# Reading a minibinder's interface with a halobacterial N-acetyltransferase

A tyrosine sits on a strand of our target, an N-acetyltransferase from Halobacteria, in a site that mixes aromatic rings with acidic side chains. What should a 79-residue minibinder offer such a surface?

Target sequence: MSVRTATPNDVTAISRIATAAWETDYPDILSRETAEDGVRDWYGPEQLESELVESQTILLVAERDGSVVGFAHATWHETDREGYILRLYVHPDHRRKGIGQTLLERTCDELFEHDIDPINAMVLSANEPGAEFYEGFGFEFADESETETGGERHPESRYVLDNESRV

Starting binder: HLTREEVYELNERIAERVVRELRERIHRKYGLLPDEVEVEIAVFDDGGLVITIIKIFDKSGKLLAYFRIMVPFVNEKNR

Predicted starting complex, target first:
């Protein structure tokens, strides 16, 4: 298994993984009709190619046996120099093999190499596996607030990793 | 449905509403007035999903509130 920077050739694989994960992990955020249409449009090849040219974007893919099986998308905000893990998905058939941890480790390393500190991950408060994933890596719970999408609000937990807090 | 420009406009209106709500919550909880806090807004375009992160700090730099808004859009090129 290897992790590398995404290229335009990875767009279809990334879109497929994001679609599968979104339908599994976020069905309650959007209406059924909105989720189906939005997922297909959000992860289309043209949108993903646009993301790949953004200067503040970190987009990594994990390969296994010649196939892309996961990706991580992160960015930062220049004003406060804080990083944000926007998405981190592993294809359901390849989970529990350390792929997610490796993606997160490499993403955080790249953010820290750009002098980005701290790194934020936001997880729906009901998503216990997601919270355990970040906590197991070394993120600490910072606070709970809300997120709004599709006119609906859901409790959301913020997890933070400081470079100095990594051992 | 919405164009990219319309999504950014909708995102901005939602953010303005949320900032007003957060300022009211902060005033009730801490007694701070609007000029006693700093609002930072970060906007990201996540491949067809506009994400806004709102943070409000006191004057010492302590984070008092955060909020995330996600607004999807439909690319007209794909209709």

Every complex here is modelled, and every binding outcome is predicted rather than measured. Each trial makes substitutions in the baseline, the best binder so far, and is judged against it.

## The helix and strand faces

Trial 1. Binder Arg17, on the helix, forms a salt bridge with target Glu148, while Phe67, on the binder's third strand, lies against target residues 146–148 and Arg153. Could R17Y with F67Y boost binding?

Prediction: No, binding likely falls. The binder shifts, Tyr17 finds no steady partner, and Tyr67 meets only target Glu146. Losing the charge pair may contribute.

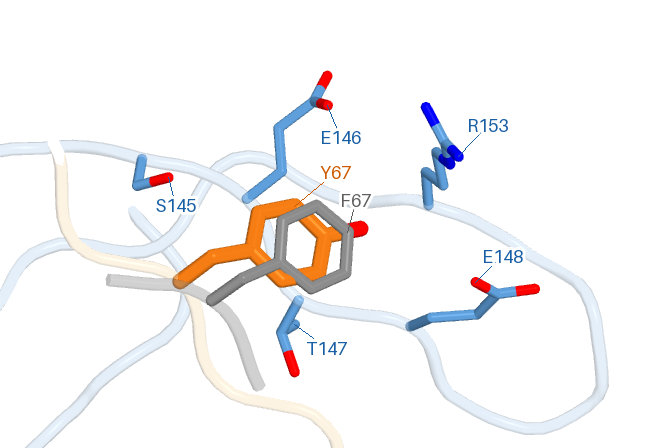
F67Y beside target Glu146, Glu148 and Arg153, with the old side chain gray, the new one orange and target residues blue. Each close-up shows one of several predicted models, with close polar atoms joined by dashes; the discussion ignores those that don't recur across predictions.

Trial 2. On the binder's first strand, Ala42 meets target His77, and Phe44 covers target residues 75–77 and Tyr84. Second-strand Ile51 grazes target Leu86. How would you rate A42T, F44Y and I51V together?

Prediction: Very harmful, most likely. The model yields no reliable placement for the binder, so contacts cannot tell us why.

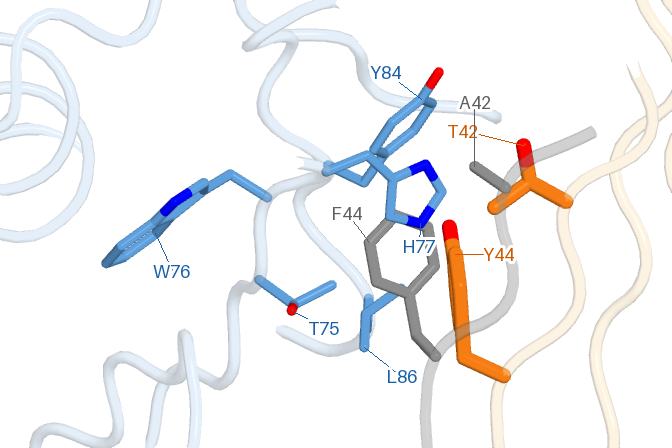
F44Y and A42T with target Trp76, His77 and Tyr84.

Trial 3. Beyond binder Phe44, loop residue Gly47 only skims the target. Third-strand Tyr66 hydrogen-bonds to the target backbone at Glu156 and Arg158. Is binding preserved with F44M, G47L and Y66F?

Prediction: Preserved and improved, making this the baseline. In a shifted pose, Leu47 nestles among target Leu48, Thr57, Leu59 and His73. Met44 still meets the target's rings, and Phe66 reaches target Met122. Added nonpolar packing plausibly helps, though no substitution can claim sole credit.

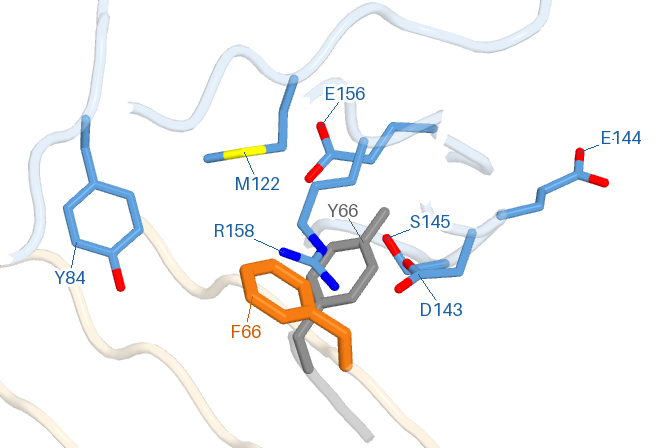
Y66F with target Met122, Ser145 and Arg158.

## The third strand and its surroundings

Trial 4. In the binder's tail, Lys77 rests on target Glu46 and Asn78 brushes target Gln47. Would the K77T, N78Q variant bind more weakly or more strongly?

Prediction: Probably neither, so the baseline stays. Gln78 takes over the contact that Thr77 drops, perhaps an even trade.

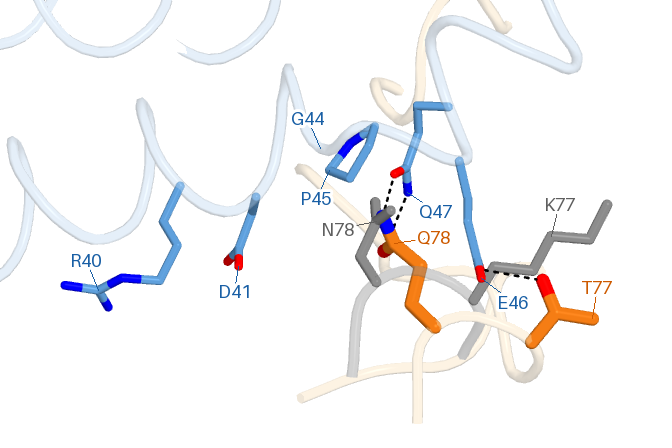
N78Q and K77T near target Glu46 and Gln47.

Trial 5. The binder's helical Glu21 pairs with target Arg153, first-strand Val43 grazes target His77, and third-strand Pro72 leans on target Trp42. Are E21Q, V43A and P72L tolerated without loss of affinity?

Prediction: No, modelled affinity drops. Ala43 and Leu72 keep the same neighbors, but Gln21 offers a hydrogen bond in place of a salt bridge, one possible cost.

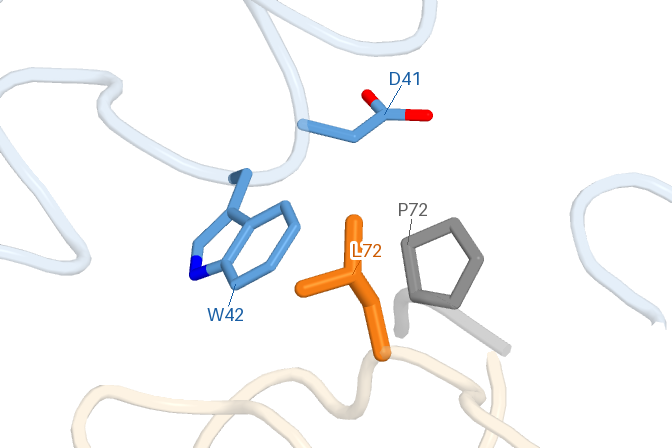
P72L beside target Asp41 and Trp42.

Trial 6. Binder Arg25, on the helix, pairs with target Glu146. Third-strand Arg68 touches target Met122, forms a salt bridge with Glu156, and bonds backbone to backbone with Glu146 and Glu148. Could R25W and R68S strengthen binding?

Prediction: No, they likely weaken it. Trp25 makes no lasting contact, and Ser68 hydrogen-bonds to target Thr147 and Glu156. This acidic strand probably prefers the positive charges.

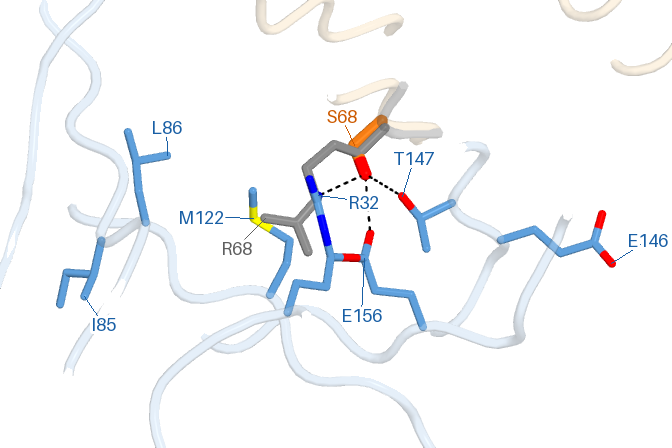
R68S with target Met122, Thr147 and Glu156.

Trial 7. Binder Val71, late in the third strand, has no steady partner, and loop residue Phe73 just reaches target Asp41. How would you rate V71E with F73Y?

Prediction: Beneficial, most likely, and both join the baseline. Glu71 hydrogen-bonds to the backbone of target Gly150, while Tyr73 stays peripheral. Binder Arg68 and Met70 also gain hydrogen bonds, suggesting a better-fastened strand.

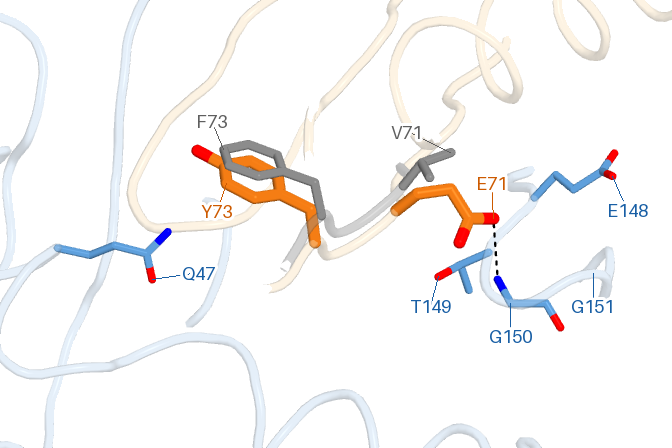
V71E and F73Y with target Gln47, Thr149 and Gly150.

## Around the first strand's turn

Trial 8. Binder Leu47 sits among target Leu48, Thr57, Leu59 and His73, while second-strand Lys55 pairs with target Glu82. Does binding hold up under L47Y and K55I?

Prediction: No, it is expected to fall sharply. The pose shifts, Tyr47 retains only target Leu48, and Ile55 trades the salt bridge for contact with target Tyr84. Binder Met44 leaves its aromatic partners. Tyrosine may be too bulky for leucine's niche, though the lost charge could matter too.

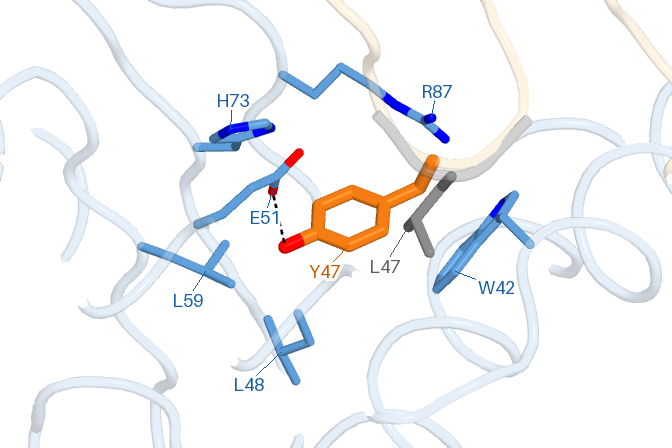
L47Y near target Leu48, Leu59 and His73, with the old binder laid onto the new pose.

Trial 9. The binder's terminal His1 hydrogen-bonds to target Asp41. First-strand Asp46 bonds to target Thr57 and His73 but lies near negatively charged Glu51. Would H1Q with D46T bind more weakly or more strongly?

Prediction: More strongly, most likely, and this becomes the baseline. Gln1 has no steady contact, while Thr46 keeps both hydrogen bonds. Relief of charge repulsion is a reasonable explanation.

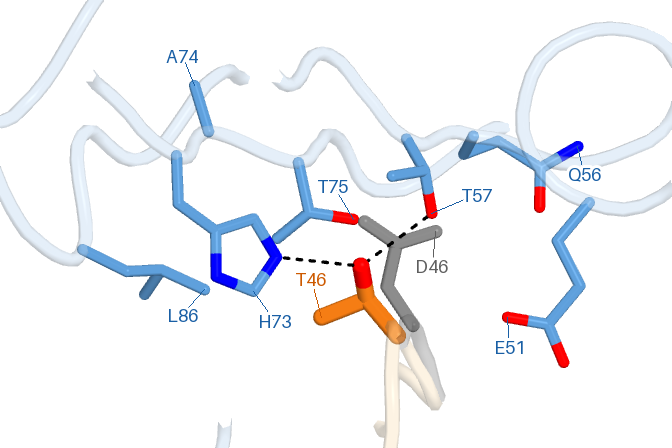
D46T with target Glu51, Thr57 and His73.

## Across the sheet

Trial 10. Binder Met70 bonds through its backbone to target Glu148 and Thr149, and helical Val18 skims target Glu148 and Arg153. Are V18L and M70L tolerated?

Prediction: Yes, with computed affinity about unchanged, so the baseline stays. Both leucines reproduce the old contacts, and backbone bonds presumably need no particular side chain.

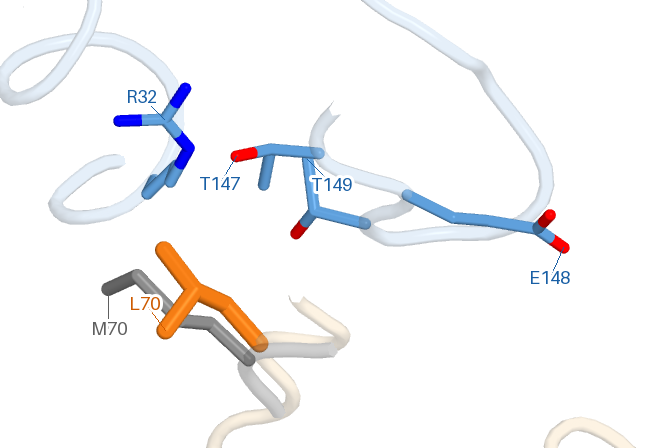
M70L beside target Thr147, Glu148 and Thr149.

Trial 11. Binder Arg17 pairs with target Glu148, which third-strand Ile69 grazes, and binder Ile51 rests on target Leu86. Could R17N, I51W and I69N boost binding?

Prediction: No, they likely reduce it greatly. Trp51 adds contacts with target Tyr84 and Met122, and Asn69 meets target Glu148, but the salt bridge disappears. That loss, crowding by tryptophan or a less stable binder strand might outweigh the extra contacts.

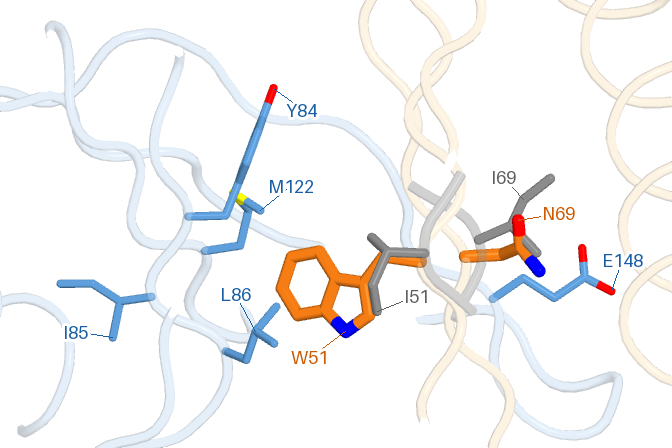
I51W and I69N with target Tyr84, Leu86, Met122 and Glu148.

Trial 12. Binder Met44 spans target residues 75–77 and Tyr84, while binder Phe66 covers target Met122, Ser145 and Arg158. How would you rate M44A with F66L?

Prediction: Harmful, most likely. Ala44 reaches only target His77, and Leu66 loses target Met122. The smaller side chains seem to leave these surfaces underfilled.

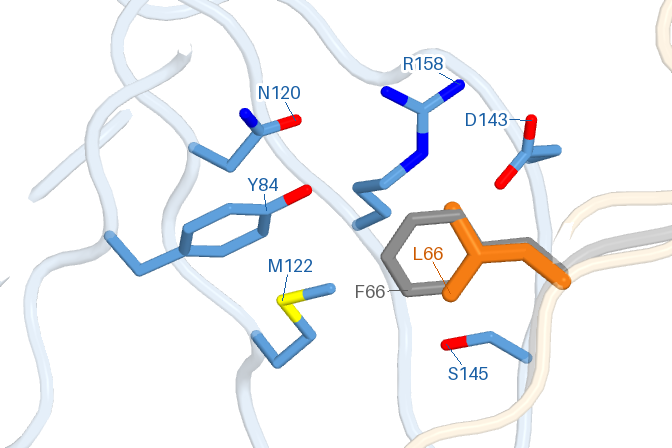
F66L with target Met122, Ser145 and Arg158.

Trial 13. Binder Arg25 pairs with target Glu146, second-strand Ile53 touches target Tyr84, and binder Phe66 meets target Met122. Is binding preserved with R25D, I53F and F66Q?

Prediction: No, expected binding is far weaker. Phe53 keeps its partner, but Asp25 loses the salt bridge, and Gln66 leaves target Met122 while bonding to Asp143. Reversed charge near an acidic strand and lost nonpolar packing are both plausible causes.

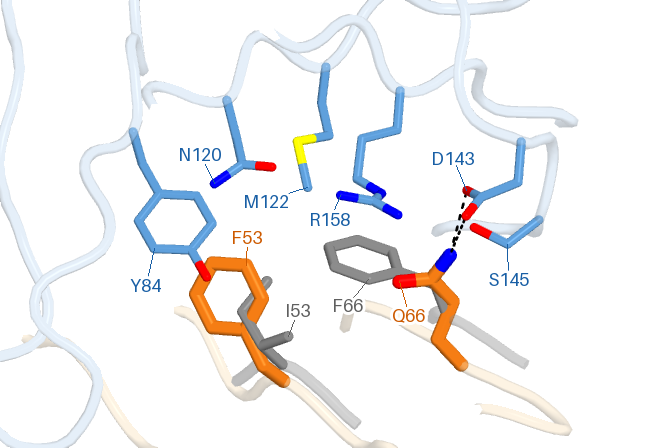
F66Q and I53F with target Tyr84, Met122 and Asp143.

Trial 14. Binder loop residue Leu63 brushes target Asp143 and Arg158, and binder Arg68 pairs with target Glu156. Would L63S with R68Y bind more weakly or more strongly?

Prediction: More weakly, most likely. Ser63 hydrogen-bonds to target Asp143. Tyr68 keeps the backbone pairing but, like serine earlier, offers target Glu156 an uncharged hydrogen bond. Both trials point toward charge mattering here, though neither isolates it.

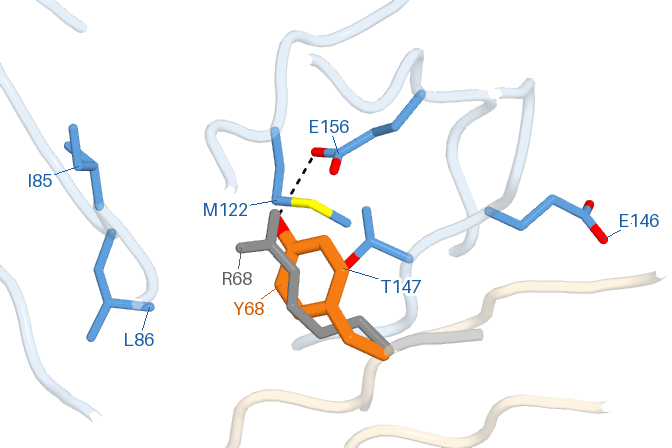
R68Y with target Met122, Thr147 and Glu156.

## The helix, loops and second strand

Trial 15. Neither Arg20 on the binder's helix nor Ser60 in one of its loops steadily touches the target. Are R20E and S60N tolerated without loss of affinity?

Prediction: Yes, modelled affinity stays about level, and the baseline is kept. The new residues also lack partners, which probably explains the indifference.

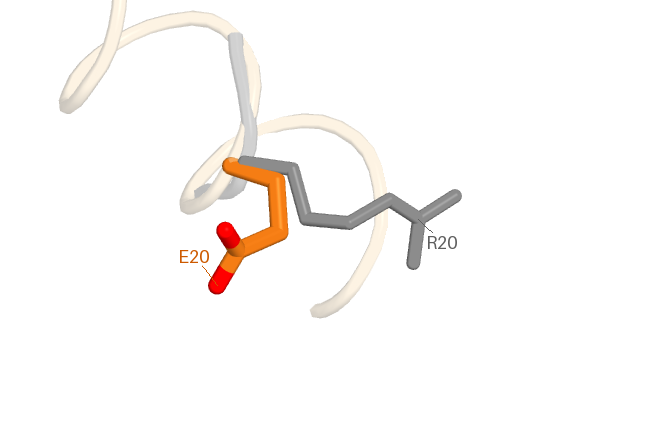
R20E, with no target residue close enough to draw.

Trial 16. The binder's second-strand Leu49 grazes target Leu86, its Met70 lies on target Thr147, and its Tyr73 skims target Asp41. Could L49D, M70L and Y73F boost binding?

Prediction: No, binding likely stays level, and the baseline stands. Asp49 gains a salt bridge with target Arg87, Leu70 keeps only the backbone bonds, and Phe73 has no steady contact. The cost of stripping water from aspartate may offset its new pairing.

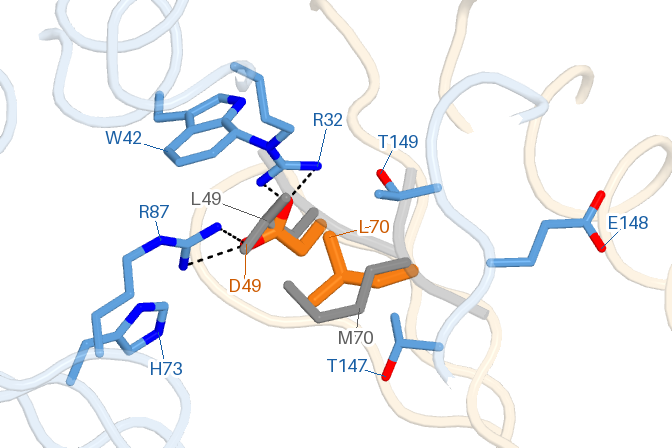
M70L and L49D with target Arg87, Thr147 and Glu148.

## The whole interface

The best design is the baseline from trial 9, carrying H1Q, F44M, D46T, G47L, Y66F, V71E and F73Y. It is predicted to bind far better than the start.

Final binder: QLTREEVYELNERIAERVVRELRERIHRKYGLLPDEVEVEIAVMDTLGLVITIIKIFDKSGKLLAFFRIMEPYVNEKNR

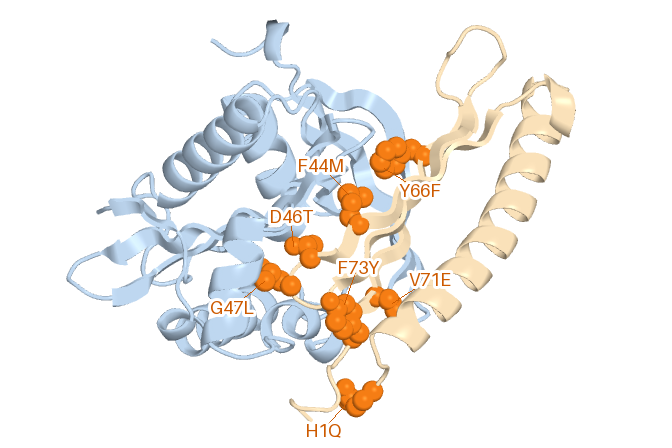
The final complex, with the target pale blue, the binder pale orange and side chains that differ from the start as orange spheres.

So what does this target want? Substitutions came in groups, so each preference is an inference. The predictions favor fitted nonpolar side chains on the binder: Leu47 against target Leu48 and Leu59, Met44 across target Trp76, His77 and Tyr84, Phe66 on target Met122, and isoleucines at 51 and 53. Near target Glu51, they favor a neutral hydrogen-bonding residue such as Thr46.

They also favor backbone pairing through binder positions 68 and 70, extended by Glu71's bond to target Gly150. Charges are best matched: binder Arg17, Arg25, Lys55 and Arg68 face target glutamates, and binder Glu21 faces target Arg153.

The predictions argue against removing those charges, shrinking binder positions 44 and 66, or putting large rings at 47 and 51. Extra contacts alone do not ensure better predicted binding.